# Reading a minibinder interface on a SpaA-like domain

The binder covers a patch of strands and neighbouring loops on a SpaA-like prealbumin fold domain-containing protein from Eubacteriales. On this surface, isoleucines, prolines and aromatic rings lie among charged side chains.

Target sequence: MNNEKRDNRNKAGKLGKIIVNVFMESKNGSKMEGIKINLYRINGVSPQLEISKLTDKNGVVIFDNLSPGNYRVIEIIDKEIYEKPIYKSWNEVNISNYLKETVIDIINRKKRS

Starting minibinder, 92 residues long: MKEEKKKKLEERLKEVEEQIEILEEWQEYGEEPYLSEITKKSLDNIFEKYEELKPLYEELIKAYDNDEEYLKKAIEYLKFLREKVKEKLKKL

Modelled complex:
């Protein structure tokens, strides 16, 4: 008799977070402030821009309060100065009830002159 | 009514232009050649939504295993739709 399952609403505290760190040349390099990071939601009818933020003085963007789903992170950087960004592992993230926090490291490299 | 048809076409044009902008940013700033199956399915929904894109859908899915080609074709076909919507607006 004690196995009755209560279907309660989830609280906002179960929402996800994506932390983006931006570096020059390597993870040991300079942190890059003022770099535009776009977060796209990629589940549903079509990809949608969810939010766009600039990295802070520590080279960090935090996207919090994310509902479960699939997201894609894209860095917008001056292509006249920098090569394409390197996303250290992958720039698509699944936020689930079991995986609430993900870190993405982005490495930028200046174009050779 | 002509005004309602025009408003619907303008909303459609805005949606298509936003999708082109997103995909061009992904092409420019993404790591090639990686699009997940979830991402490609999300893009496919656009092609199922618009009847002008249905004849091109079969060509798009032929590139499914080549993310660079898939993204290139998706952009090309969305630009085709954009021009078709512009033509319809011009006639109103």
């Amino acid at each position: 008799m004690n196995n009755e399952k209560r279907d309660n609403r989830n609280k906002a505290g179960k929402l996800g977070k994506i932390i983006v760190n931006v570096f020059m040349e390597s993870k040991n390099g300079s942190k890059m402030e003022g770099i535009k990071i776009n977060l796209y939601r990629i589940n549903g009818v079509s990809p949608q821009l969810e939010i766009s933020k600039l990295t802070d003085k520590n080279g960090v963007v935090i996207f919090d309060n994310l509902s479960p789903g699939n997201y894609r992170v894209i860095e917008i950087i001056d292509k006249e100065i920098y090569e394409k960004p390197i996303y250290k592992s992958w720039n698509e993230v699944n936020i689930s009830n079991y995986l609430k926090e993900t870190v993405i490291d982005i490495i930028n490299r200046k174009k050779r002159s | 009514m002509k005004e309602e048809k025009k408003k619907k076409l303008e909303e459609r044009l805005k949606e298509v232009e936003e999708q082109i902008e997103i995909l061009e940013e992904w092409q420019e700033y993404g790591e090639e050649p990686y699009l997940s199956e979830i991402t490609k399915k999300s893009l496919d929904n656009i092609f199922e939504k618009y009847e002008e894109l249905k004849p091109l859908y079969e060509e798009l899915i032929k590139a499914y295993d080549n993310d660079e080609e898939y993204l290139k074709k998706a952009i090309e076909y969305l630009k085709f739709l954009r021009e078709k919507v512009k033509e319809k607006l011009k006639k109103l």

The binder meets the target with helix 1, helix 2 and the loop between them. The target offers Y40, N70, R72, I74 and E92 from its strands, and I42, P47, I76, K79, K84, Y87 and W90 from its loops.

All structures and changes in binding here are computed predictions, not measurements. Each step makes one or more substitutions in the baseline, the best design so far.

## 1. I38S and T39H

What happens when helix 2 takes I38S and T39H? The design ranks lower, and the start remains the baseline. Serine gives up the isoleucine's contact with target N70, while histidine trades a hydrogen bond to target E92 for packing against P47. Elsewhere, binder E32 loses its salt bridge to target K84, though binder P33 gains contact with target W90. Either substitution could be responsible.

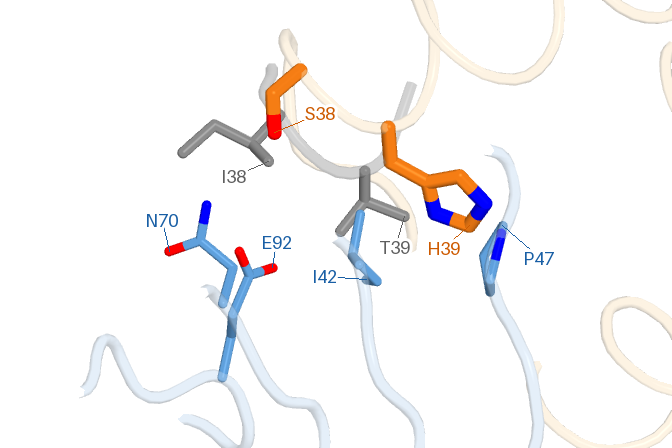
T39H and I38S near target I42, P47, N70 and E92, with old side chains gray, new ones orange and target residues blue. The close-ups each come from a single predicted structure, whose polar contacts are dashed; the text goes by what most predictions agree on, which may be fewer bonds.

## 2. E28I and L43N

How do E28I in helix 1 and L43N in helix 2 fare? Predicted affinity falls sharply, and neither is kept. In the baseline, E28 forms a salt bridge with target K79 and L43 rests on target P47. The variant has no reliable bound model, so the lost charge and the lost nonpolar surface both remain suspects.

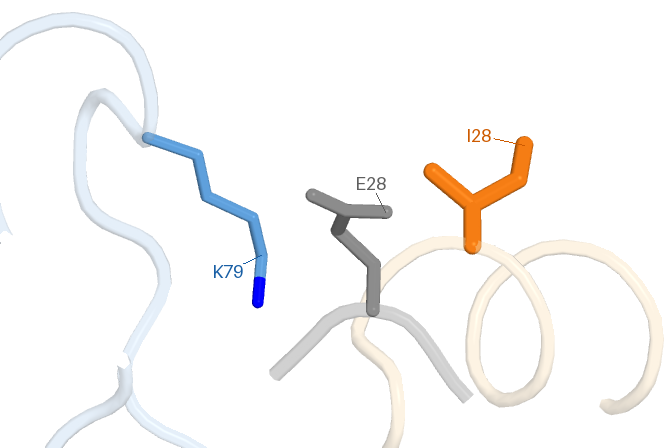
E28I beside target K79.

## 3. I22F

What does I22F do in helix 1? It scores far below the baseline and is dropped. The isoleucine lies against target Y40, whereas the phenylalanine variant cannot be placed with confidence. A larger, rigid ring may fit this space poorly.

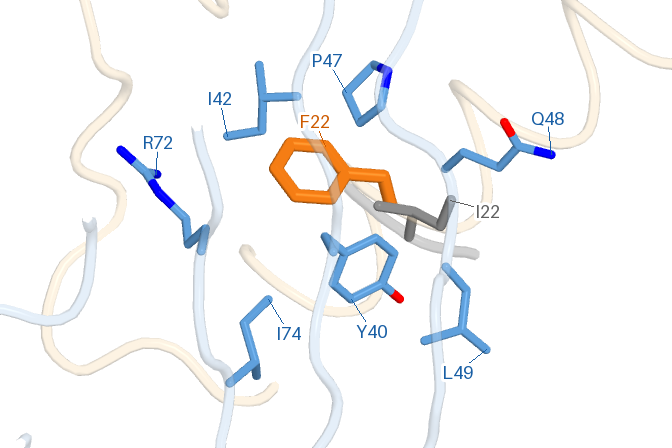
I22F among target Y40, P47, Q48 and their neighbours.

## 4. G30E and T39R

What about G30E in the loop with T39R in helix 2? Predicted binding is greatly reduced, so the baseline stands. G30 only grazes target R72, I74, K84 and Y87, and T39 hydrogen-bonds to target E92. No dependable complex emerges afterwards. The loop may need glycine's flexibility, or arginine may be too long to replace threonine.

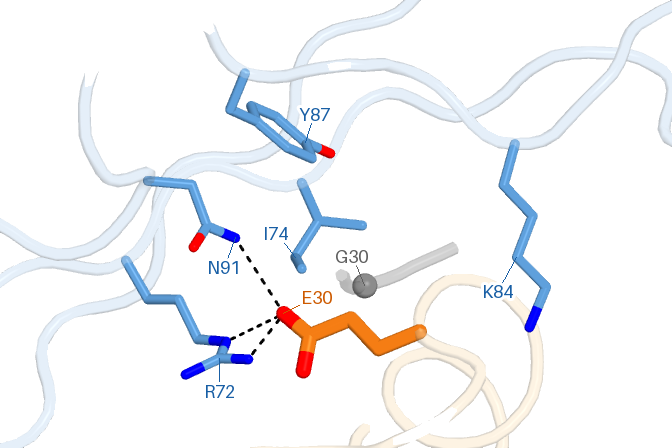
G30E near target R72, I74, K84 and Y87.

## 5. Q19I and S42I

Where do Q19I in helix 1 and S42I in helix 2 leave the design? It ranks about the same, and neither is adopted. Binder position 19 exchanges a hydrogen bond to the backbone of target P47 for contact with S46. At binder position 42, where serine only brushes the surface, isoleucine settles against target I42 and S46. The gains and losses may cancel.

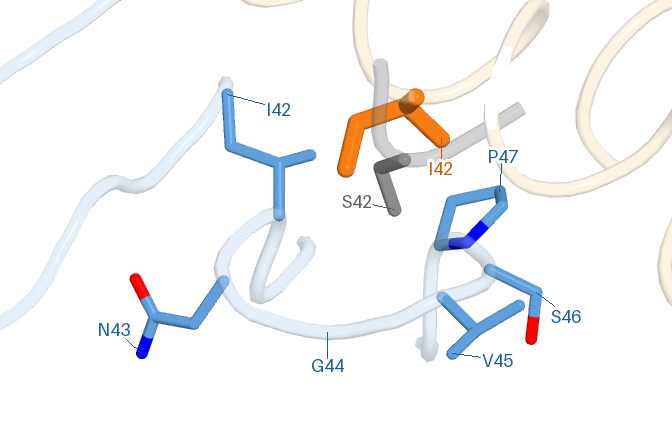
S42I beside the target loop from I42 to P47.

## 6. W26M and Q27E

How does helix 1 respond to W26M and Q27E? The pair ranks far worse and is discarded. W26 spans target Y40, I42, P47, R72 and I74, while Q27 bonds to target K84 through its backbone. The variant's placement is uncertain. Since glutamate retains that backbone, losing the broad ring is the likelier cause, though this step cannot separate the two.

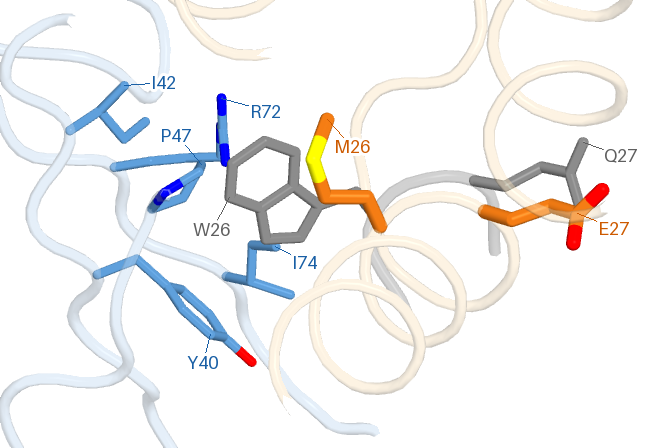
W26M and Q27E with target Y40, I42, P47, R72 and I74.

## 7. Y34K

What follows from Y34K in the loop? Predicted affinity falls steeply, and tyrosine stays. Y34 leans on target W90, and its backbone hydrogen-bonds to target R72. With lysine, no convincing bound arrangement appears. A flexible, charged chain may be a poor substitute for the ring.

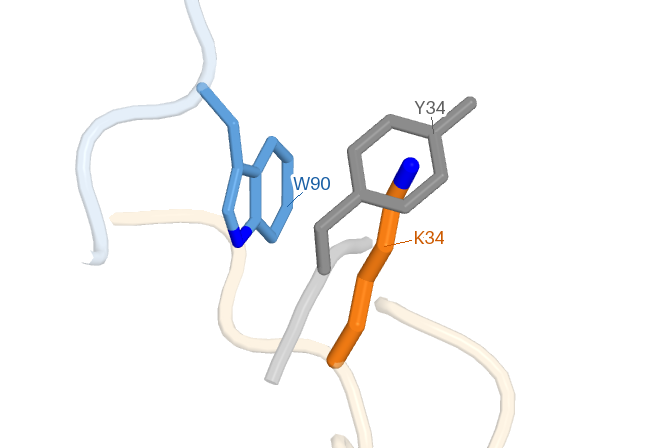
Y34K beside target W90.

## 8. I22F and Y29F

What if helix 1 carries both I22F and Y29F? The variant scores far below the baseline and is set aside. Beforehand, I22 touches target Y40, and Y29 touches target I76 while its backbone bonds to Y87. The new contacts cannot be modelled reliably. Because I22F alone already gives a large drop, this says little about Y29F.

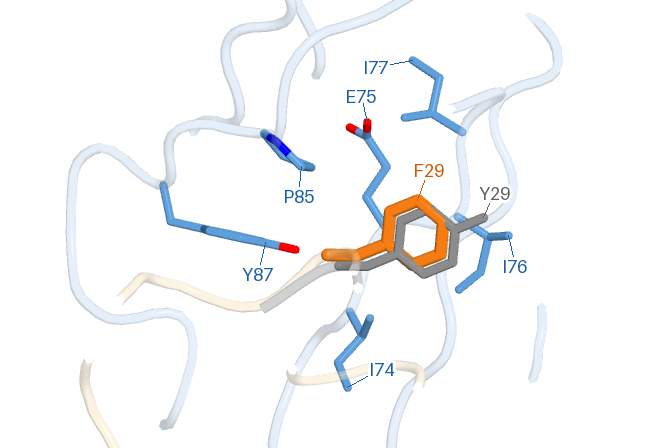
Y29F near target I74 to I77, P85 and Y87.

## 9. I22V and Y34K

How does I22V in helix 1 combine with Y34K in the loop? Predicted binding is reduced, and neither goes forward. Valine still reaches target Y40 and lysine lies along target W90, but binder backbone hydrogen bonds to target R72, K84 and Y87 disappear. The drop is smaller than with Y34K alone, so valine may soften it, for reasons the contacts do not reveal.

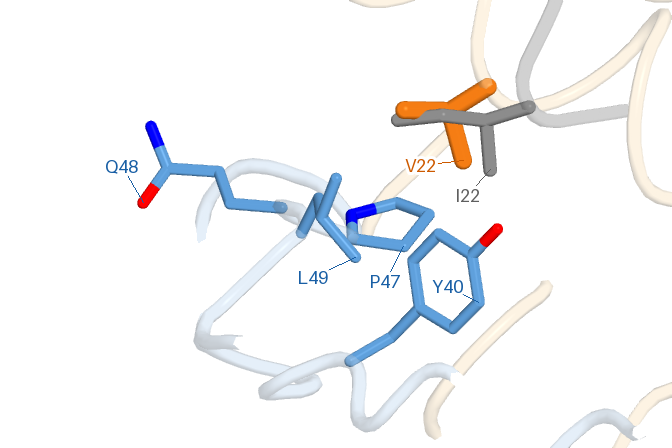
I22V with target Y40, P47, Q48 and L49.

## 10. E32Y and L43Q

What comes of E32Y in the loop and L43Q in helix 2? The design ranks much lower, leaving the baseline in place. Tyrosine cannot reproduce the salt bridge from E32 to target K84, and glutamine puts a polar group where L43 meets target P47. Either could matter, and there is no trustworthy complex to consult.

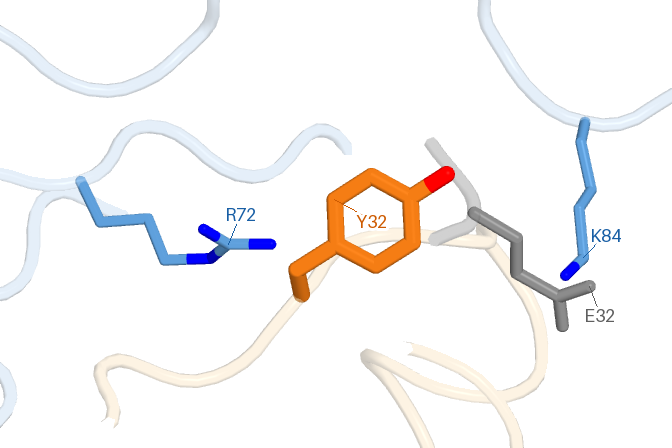
E32Y, laid onto the baseline's pose, near target R72 and K84.

## 11. L43Y

And L43Y alone in helix 2? Predicted binding is essentially unchanged, and leucine is retained. Tyrosine covers target P47 as leucine does, while binder Y29 picks up target I74. The position appears to have room for a ring without profiting from it.

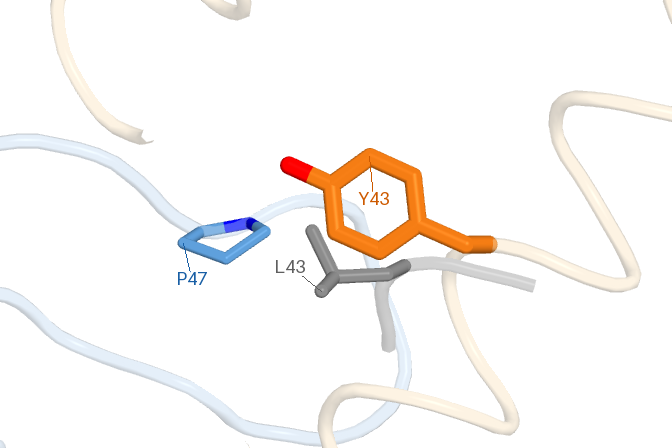
L43Y beside target P47.

## 12. E32D and L35A

What is the effect of shortening loop side chains with E32D and L35A? The variant scores about level with the baseline and does not replace it. Aspartate preserves the salt bridge to target K84. L35 only skims target R72 and E92, and alanine makes no lasting contact, so there seems to be little to lose.

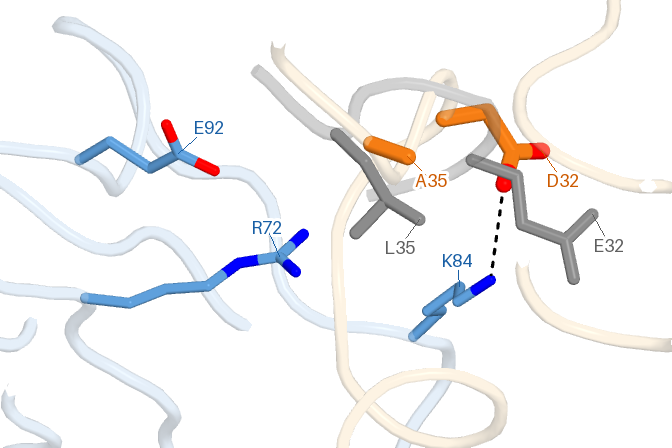
E32D and L35A with target R72, K84 and E92.

## 13. Y34D

How does the loop take Y34D? It ranks worse, and the substitution is dropped. Like tyrosine, aspartate touches target W90 and keeps the backbone hydrogen bond to target R72, so the contacts do not explain the result. Together with Y34K, it suggests that a ring suits this position better than a charge of either sign.

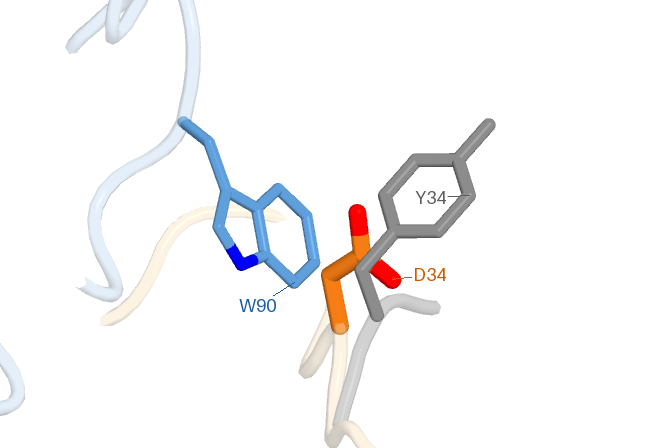
Y34D beside target W90.

## 14. W26V and Y34H

What do W26V in helix 1 and Y34H in the loop bring? Predicted affinity falls a long way, and both are left behind. The original rings engage the target patch around Y40 and I74, and target W90, respectively. Where the variant sits is unclear. Valine is probably too small to stand in for tryptophan, but histidine may share the blame.

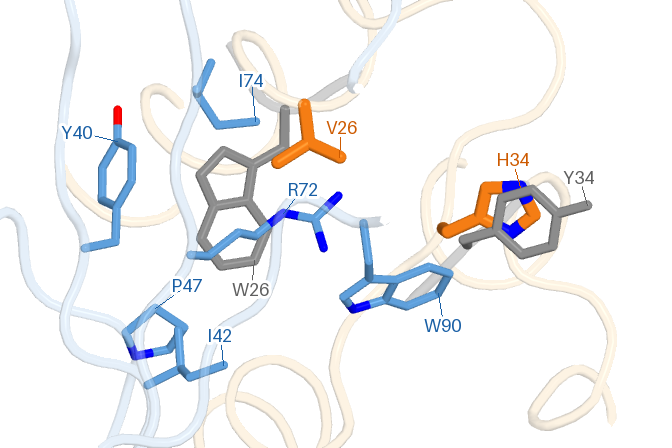
W26V and Y34H, laid onto the baseline's pose, with target Y40, I42, P47, R72, I74 and W90.

## 15. W26M and E87K

What if W26M in helix 1 comes with E87K in helix 4? This pair ranks far below the baseline and is not kept. It yields no credible bound structure. Binder E87 has no persistent target contact, whereas W26 lies across target Y40, I42, P47, R72 and I74. That points again to the tryptophan, although an indirect effect of the charge reversal remains possible.

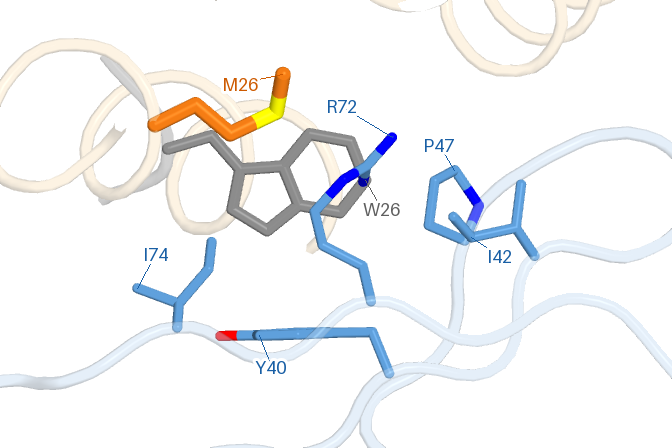
W26M among target Y40, I42, P47, R72 and I74.

## 16. S42H

Where does S42H in helix 2 land? It ranks about the same, so serine stays. In place of serine's glancing contact, histidine nestles against target I42, N43 and G44 and hydrogen-bonds to the G44 backbone. Added contacts need not raise predicted affinity, perhaps because polar groups must shed water to make them.

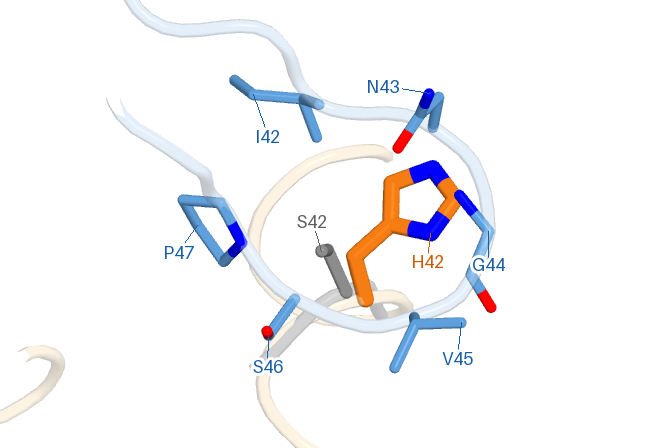
S42H beside the target loop from I42 to P47.

## 17. Y29F and I38V

What happens with Y29F in helix 1 and I38V in helix 2? Predicted binding is improved, and this design becomes the baseline. Phenylalanine keeps tyrosine's contact with target I76 and its backbone hydrogen bond to Y87, and adds target E75 and I77. Valine holds on to target N70 and also reaches I42. Elsewhere, the backbone of binder E28 gains a hydrogen bond to target K84.

Without its hydroxyl, the ring may sit more comfortably by the target's isoleucines, while the smaller valine may let helix 2 settle closer. Neither substitution is tested alone, so the credit belongs to the pair.

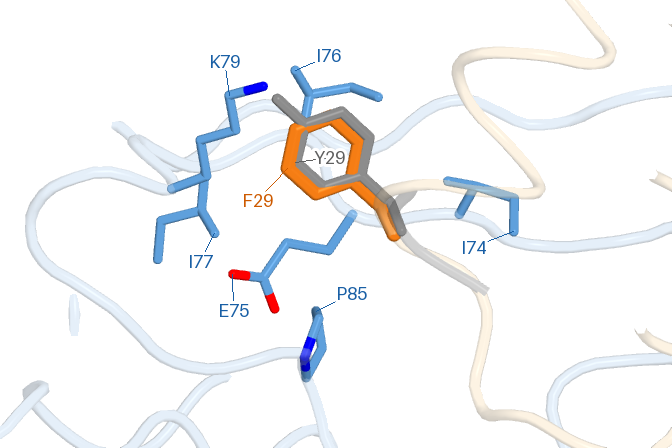
Y29F near target I74 to I77, K79 and P85.

## 18. E25D

How does E25D in helix 1 compare? It scores above the baseline and is carried forward. Glutamate hydrogen-bonds to target Y40 and touches I76, while the shorter aspartate keeps only the I76 contact. Binder Q19 gains a hydrogen bond to target S46, and binder F29 reaches target P85. Meanwhile, binder Y34 leaves target W90, and binder N45 loses its bond to target G44. A small shift across the interface may outweigh these losses.

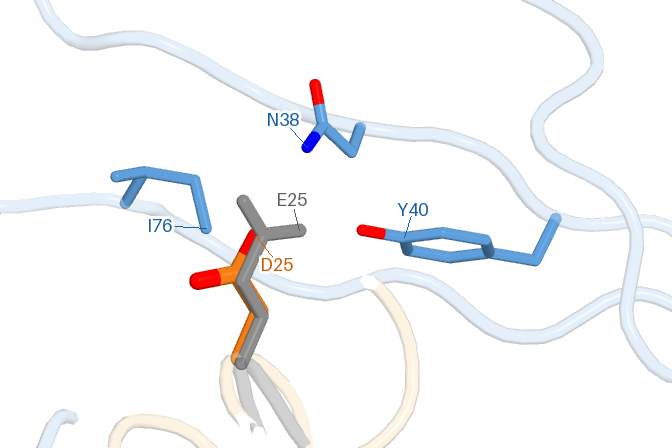
E25D with target N38, Y40 and I76.

## 19. I22K and S42D

What results from I22K in helix 1 and S42D in helix 2? Predicted binding is much reduced, and the baseline holds. By now I22 lies against target Y40, P47 and Q48, and S42 touches target I42 and P47 and bonds to the V45 backbone. The variant cannot be positioned reliably. Burying a charge at either largely nonpolar site could be costly.

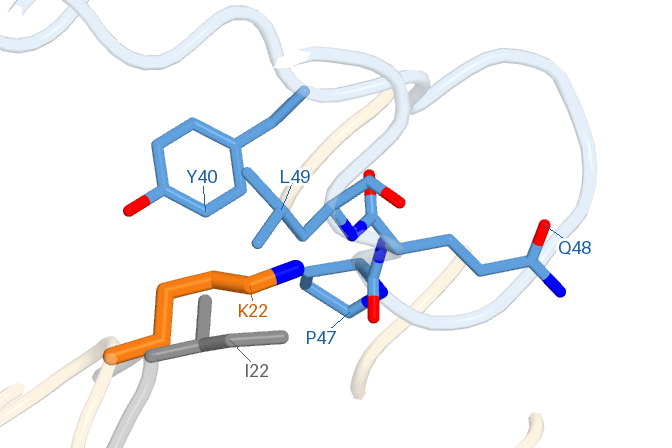
I22K, laid onto the baseline's pose, with target Y40, P47, Q48 and L49.

## The resulting design

The best design carries E25D, Y29F and I38V. It ranks far better than the start, and its interface is predicted with confidence.

Final sequence: MKEEKKKKLEERLKEVEEQIEILEDWQEFGEEPYLSEVTKKSLDNIFEKYEELKPLYEELIKAYDNDEEYLKKAIEYLKFLREKVKEKLKKL

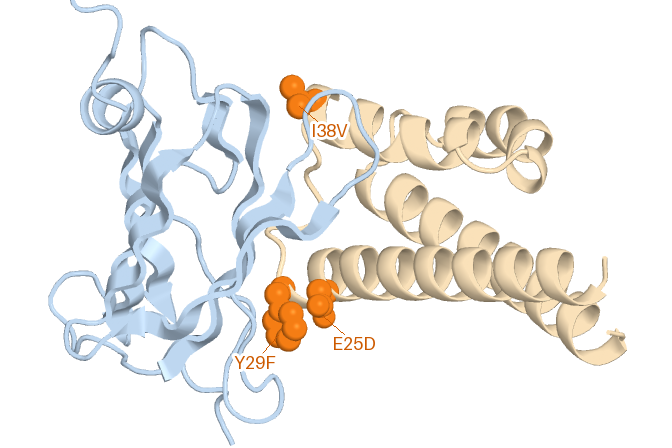
The whole final complex, with the target pale blue, the binder pale orange and the side chains of E25D, Y29F and I38V as orange spheres.

## What does this target want from a binder?

The predictions favor a nonpolar core on helix 1: an aliphatic side chain at position 22 against target Y40, tryptophan at 26 across the patch from target P47 to I74, and phenylalanine at 29 by target I76, paired with valine at 38 on helix 2. At binder position 25, they prefer aspartate to glutamate.

Around that core, the favored design keeps acidic side chains at 28 and 32 for target K79 and K84, and hydroxyls at 36 and 39 for target E92. Tyrosine is preferred at binder position 34, even though its contact with target W90 does not persist. Histidine at binder position 42 or tyrosine at 43 is tolerated in the starting design without predicted gain.

The predictions argue most directly against phenylalanine at binder position 22 and a charge at 34. Shrinking W26, putting a charge at 22, 30, 39 or 42, removing the acids at 28 or 32, and placing an amide at 43 also look risky, though that evidence comes only from paired substitutions.